Interviewer: The target is a cupin from Dyella: MHRCAKALPALFALIAAAPAAHAAESTTLLKTTRSWDGTPYPAYPSGQPQITVLRIVIPPHSTLAWHHHPVINAAYVLKGALTVEKRAEGPGSSCSLAEGEVLPELVGQVHRGYTGEQGTTLIVFYAGAGGEDITVPDVLPERSPPTNPAPPCRTLPRQD

The starting design is a 63-residue minibinder: MLTFDELLAHARENGNAEPAFQLEKGYEKRGDEFAERYMQNVADYAEEKGLTFEEAALEYLPI

Predicted starting complex, target first:
């Protein structure tokens, strides 16, 4: 009596090789002319450049205050997750980021971040000029964050 | 509940000097109505989250 032997595929042929320990590597995390909602970035400001880099820690279940940035900025999610929401309602008014992703943040538009079960740690880079605010608080009526899951920011249309 | 100046001091003492500076600049440009509205929003957040005002002030930040 011959029992059919189950064919097993080779377990090792489908695993992508990690880079060698002595090889340089680069990965594009962000390359864009537009913020996450598809709005074109403004020109860089005239005057003396001023770079600001913040490490921001946000606890779980937090909703931040409404604000806007006058300057181009991008945020790297070092740990956890973040959802961003613009004040203006409509399709694509919010999106989420996972650890290791980069947010091309809004310039001049009122927005906020909020967290769910995870908090987050962000590294945020602001490309400003001396004497310019990097953040302007907006004191607006509060509302609850959306209850529906936001789509990943990388899935929103941008014409890069 | 804290005053606006006490909120700024509280934020500075708890590792939030940059958002405290931004709020202080907001007050310098927009005056008492800005501070009053911001303080009300912190109080509303505290009530919604079941936090003290002092706890809410360190969570509800423009960052």
């Amino acid at each position: 009596m011959h029992r059919c032997a189950k064919a097993l595929p080779a377990l090792f042929a489908l695993i992508a090789a990690a880079p060698a320990a002595h090889a340089a590597e680069s990965t594009t995390l962000l390359k864009t002319t537009r913020s996450w909602d598809g709005t074109p970035y403004p020109a860089y400001p005239s005057g003396q450049p001023q770079i600001t880099v913040l490490r921001i820690v946000i606890p779980p279940h937090s909703t931040l205050a409404w604000h806007h940035h006058p300057v181009i900025n991008a945020a790297y999610v070092l740990k956890g997750a973040l959802t961003v929401e613009k004040r203006a309602e409509g399709p694509g008014s919010s999106c989420s980021l996972a650890e290791g992703e980069v947010l091309p943040e809004l310039v001049g538009q009122v927005h906020r971040g909020y967290t769910g079960e995870q908090g987050t740690t962000l590294i945020v880079f602001y490309a400003g000029a001396g004497g310019e605010d990097i953040t302007v608080p907006d004191v607006l009526p509060e509302r609850s964050p959306p209850t529906n899951p936001a789509p990943p920011c990388r899935t929103l249309p941008r014409q890069d | 509940m804290l005053t606006f100046d006490e909120l700024l001091a509280h934020a500075r003492e708890n590792g939030n000097a940059e958002p405290a500076f931004q709020l202080e600049k907001g007050y310098e440009k927009r005056g008492d109505e800005f501070a009053e509205r911001y303080m009300q929003n912190v109080a509303d957040y505290a009530e919604e989250k079941g936090l003290t005002f002092e706890e809410a002030a360190l969570e509800y930040l423009p960052i």

Where do they meet?

Designer: Mostly along two target loops, around P59 to H67 and D133 to S144, plus strand residues L54 and I56. The binder faces them with helices 2 and 3, the end of helix 4 and its tail. Structures and outcomes alike are predictions, with no experimental affinity data behind them. Each trial mutates the best binder so far, the reference.

Interviewer: Tell me whether K25→R/Y38→W leaves the binder better or worse than the starting reference.

Designer: Better, by prediction, so both mutations carry forward. In helix 2, R25 keeps the lysine's salt bridge to target D133. In helix 3, W38 lies against target A65 and P137, whereas tyrosine met V139. The larger ring plausibly helps by spanning both loops, but neither mutation can take sole credit.

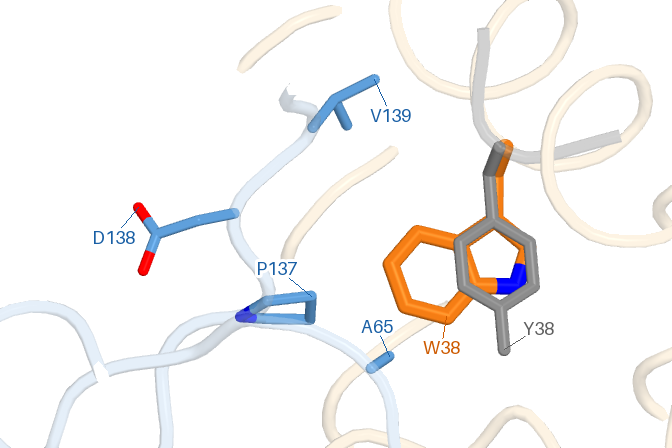
Y38→W beside target A65, P137, D138 and V139, with the old side chain gray, the new one orange and target residues blue. Here and below, any dashes link polar atoms that lie close in one sampled model; the description keeps to bonds found in a majority of the models.

Interviewer: How would binding shift with I63→V?

Designer: It would probably not shift, so the reference stays. Valine at the binder's tip keeps isoleucine's contacts with target I56 and L64 and adds a backbone hydrogen bond to H67. A slightly smaller hydrophobic side chain seems sufficient.

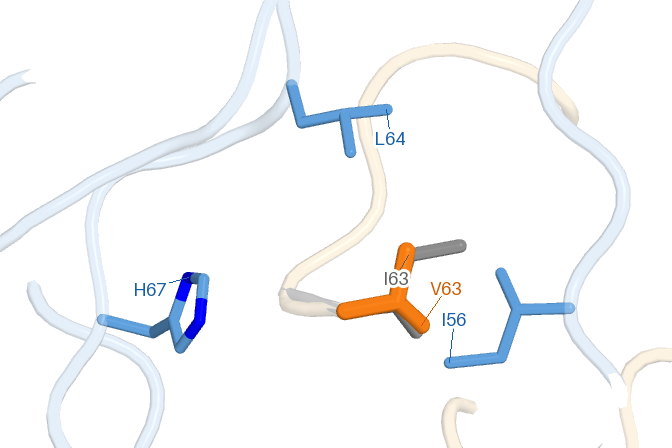
I63→V with target I56, L64 and H67.

Interviewer: Does I63→K reduce affinity?

Designer: Yes, predicted affinity falls sharply. Lysine still reaches target I56 and L64, and adds hydrogen bonds involving V57 and H67. Those apparently cannot repay the cost of putting a charge against a hydrophobic patch.

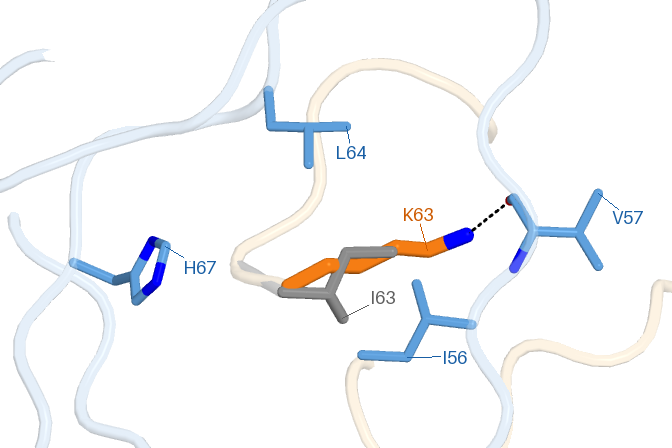
I63→K with target I56, V57, L64 and H67.

Interviewer: Does R37→D/N41→Y compromise recognition?

Designer: Yes, severely, in the model. Both sit in helix 3. D37 still touches target V139, while Y41 trades asparagine's hydrogen bond to the L140 backbone for packing along V139, L140 and P141. That lost bond could matter, as could a new negative charge near an acidic loop; this trial cannot separate them.

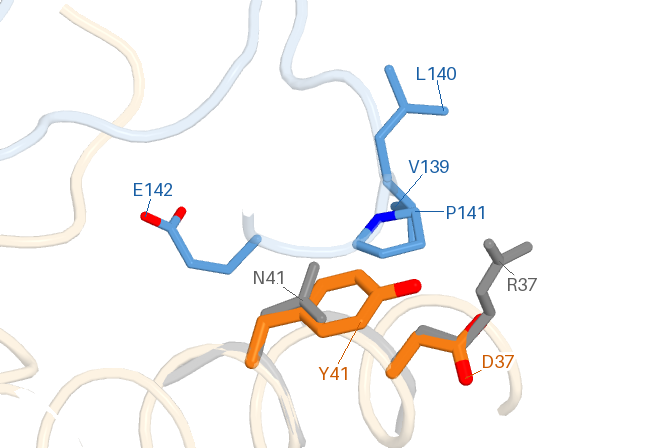
R37→D/N41→Y with target V139, L140, P141 and E142.

Interviewer: Is the binder better or worse with Q22→S?

Designer: Better, as computed, and this becomes the reference. Serine in helix 2 rests against target T135, as glutamine did, and binder I63 gains a backbone hydrogen bond to H67. That bond also appears in unsuccessful variants, so it is a weak explanation. Perhaps a smaller side chain simply fits more easily.

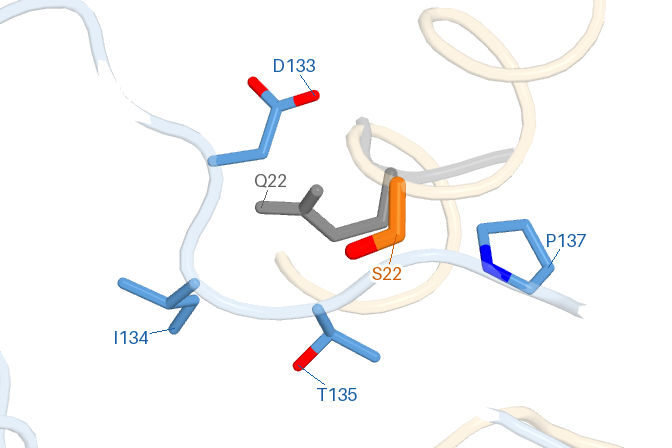
Q22→S with target D133, I134, T135 and P137.

Interviewer: What would E59→Q do to binding?

Designer: Probably nothing, and the reference keeps E59. Either side chain hydrogen-bonds from helix 4 to target S62, suggesting that the negative charge is dispensable.

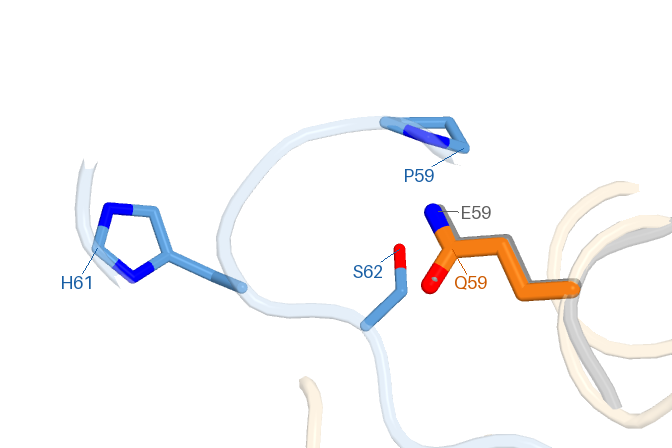
E59→Q with target P59, H61 and S62.

Interviewer: Does R37→W lower affinity?

Designer: Yes, modelled affinity decreases. Tryptophan meets target V139 just as arginine does, but binder Y60 loses its packing with E142, and I63 with L64. The rigid ring may disturb the overall fit, or arginine's charge may suit this acidic neighborhood.

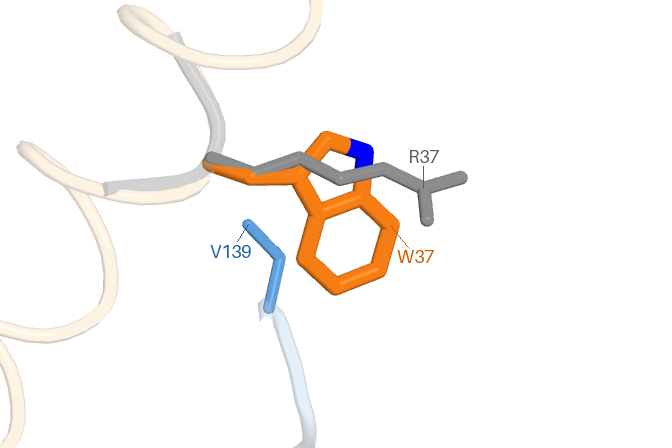
R37→W with target V139.

Interviewer: Does S22→Q/W38→Y impair recognition?

Designer: Yes, recognition is predicted to suffer. This undoes two earlier mutations. Q22 still touches target T135, but Y38 keeps only V139, whereas tryptophan in the reference also covers A65 and P137. Binder N41 and P62 regain contacts without making up the difference. That fits a useful role for tryptophan, though losing serine could also explain it.

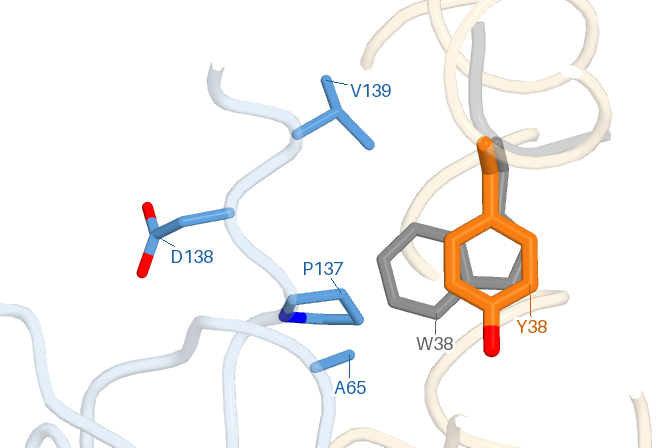
W38→Y with target A65, P137, D138 and V139.

Interviewer: Tell me whether K49→H is better or worse than the reference.

Designer: Neither; predicted binding looks about equal, so K49 stays. From helix 3, lysine hydrogen-bonds to the backbone of target H61, while histidine only grazes H61 and T63. That bond seems to contribute little.

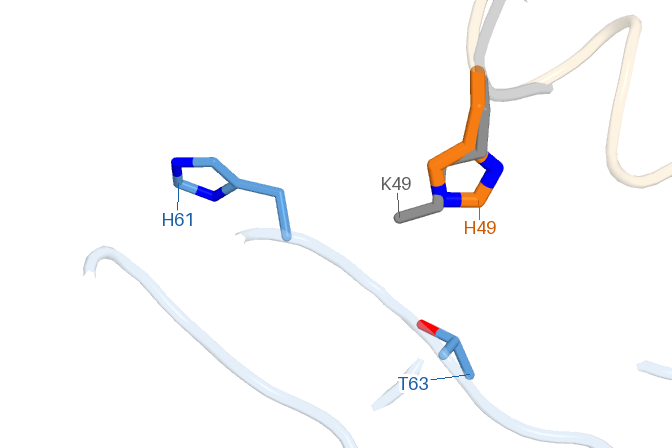
K49→H with target H61 and T63.

Interviewer: How would binding respond to F34→R?

Designer: It would likely weaken greatly. Phenylalanine in helix 3 covers target P137 and V139, and with arginine the binder has no reliable predicted placement. I infer that this nonpolar surface suits a ring far better than a flexible, charged side chain.

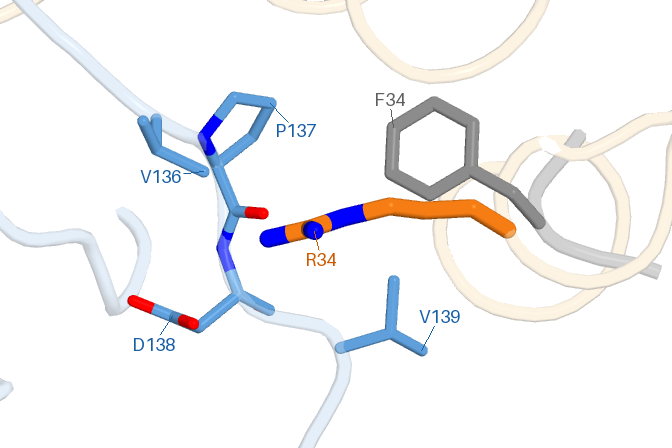
F34→R, laid onto the earlier design's pose, with target V136, P137, D138 and V139.

Interviewer: Does F21→Y cost any affinity?

Designer: No, computed affinity seems steady, and the reference is unchanged. Either ring in helix 2 only brushes target D133, so the added hydroxyl presumably has little to do.

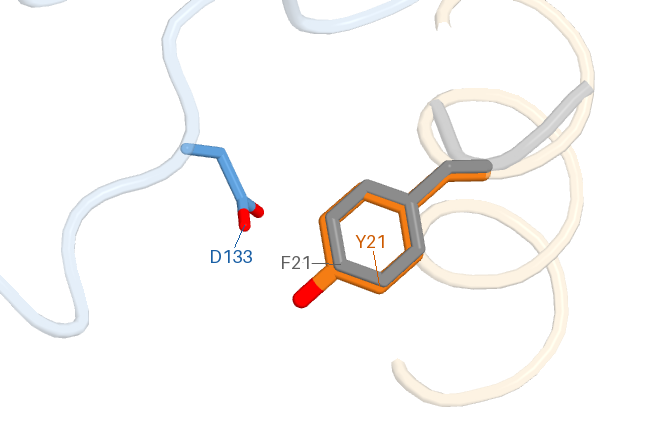
F21→Y with target D133.

Interviewer: Is recognition compromised by L23→H?

Designer: Yes, heavily, according to the prediction. Leucine in helix 2 presses against target P137, and the histidine variant settles into no convincing position. A polar ring probably fits poorly where leucine supplies a hydrophobic surface.

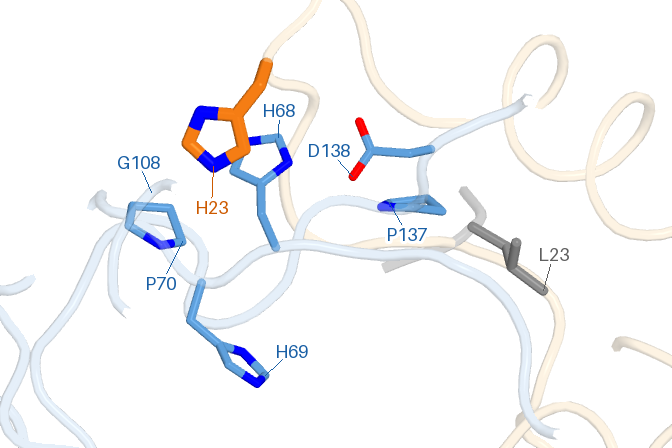
L23→H, laid onto the earlier design's pose, with target H68, H69, P70, G108, P137 and D138.

Interviewer: Does F34→I leave the binder better or worse?

Designer: Far worse, by prediction. Isoleucine keeps target V139 but loses P137, and binder I63 slips off L64. Taken with the arginine result, this suggests that hydrophobicity alone is insufficient: the position seems to need phenylalanine's reach and flat face against the proline.

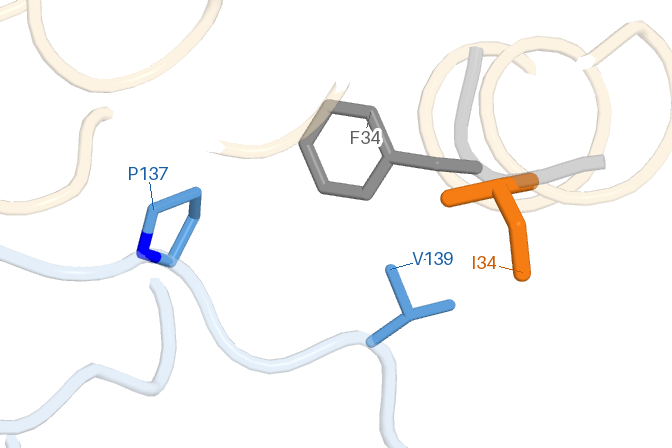
F34→I with target P137 and V139.

Interviewer: How would binding shift with E18→R/R37→H?

Designer: It would likely weaken a great deal. R18 in helix 2 keeps glutamate's contacts with target L54 and I134, and H37 stays on V139. Nearby, binder S22 loses T135 and R25 loses its packing with D133, although N41 and E48 gain hydrogen bonds. The charge reversal may unsettle helix 2, but every replacement of R37 so far also accompanies a decline, so the blame is unclear.

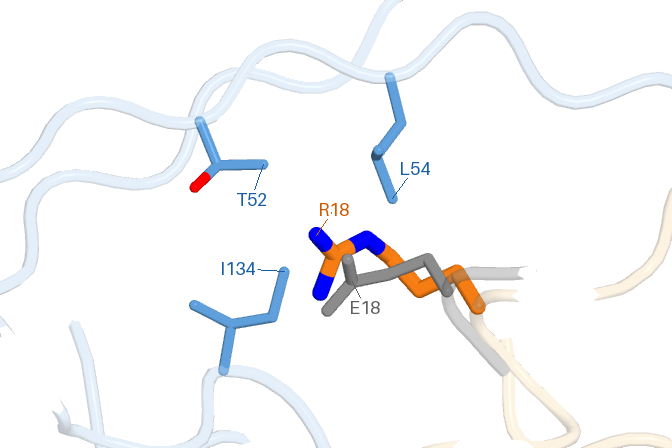
E18→R with target T52, L54 and I134.

Interviewer: Does Y60→L reduce affinity?

Designer: Yes, predicted affinity drops. In the binder's tail, leucine keeps the packing with target A65 and E142 but cannot make tyrosine's hydrogen bond to E142. Binder E59 also loses its bond to S62, and I63 its contact with L64. Despite gains at N41 and E48, the tail seems less well held.

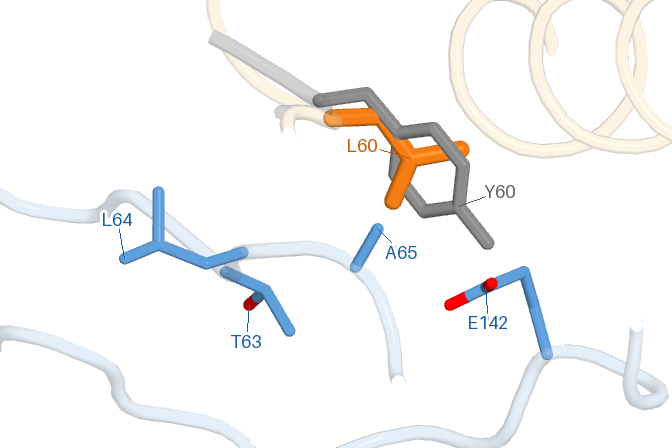
Y60→L with target T63, L64, A65 and E142.

Interviewer: Does P62→I/I63→L compromise recognition?

Designer: Yes, modelled recognition worsens, and the tail rearranges. I62 turns toward target I58 and L64, while L63 abandons I56 and L64 for a spot that includes proline's former partners, H67 and P137. Binder L61 loses its backbone hydrogen bond with A65. Proline's rigidity may keep the tail aligned, though the two mutations are not separated.

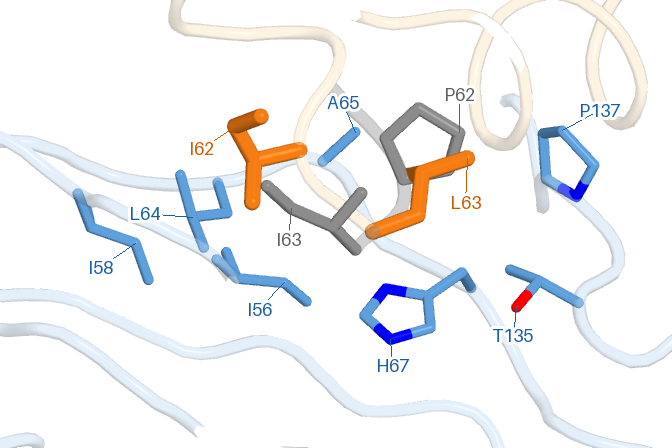
P62→I/I63→L with target I56, I58, L64, A65, H67, T135 and P137.

Interviewer: Which design comes out best overall?

Designer: The one carrying Q22→S/K25→R/Y38→W, predicted to bind far better than the start, with a confidently modelled interface: MLTFDELLAHARENGNAEPAFSLERGYEKRGDEFAERWMQNVADYAEEKGLTFEEAALEYLPI

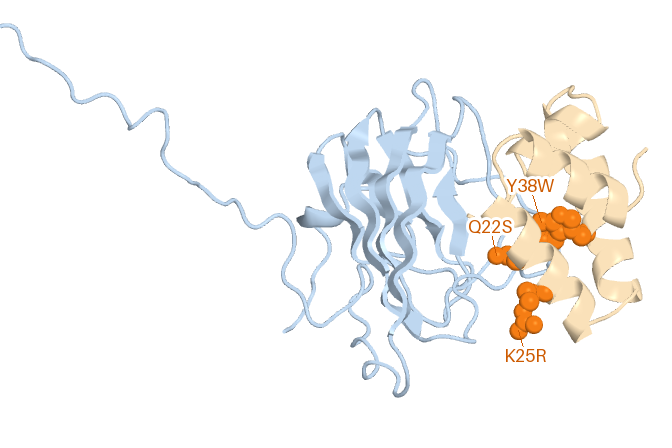
The final complex, with the target pale blue, the binder pale orange and side chains that differ from the start as orange spheres.

Interviewer: What does this target want from a binder?

Designer: The predictions favor nonpolar cover over target P137 and V139: leucine at binder position 23, phenylalanine at 34 and probably tryptophan at 38, which also reaches A65. They favor a small serine at 22 against T135, and retain positive side chains at 25 and 29 beside D133. Arginine is the preferred residue among those tried at 37.

In the binder's tail, they favor Y60 bonded to target E142, L61 pairing its backbone with A65, probably proline at 62, and isoleucine or valine at 63 against I56 and L64. Binder positions 21, 49 and 59 tolerate the substitutions tried. The things to avoid are charged or polar side chains at 23, 34 and 63, a shorter side chain at 34, and changes that pull the tail out of alignment.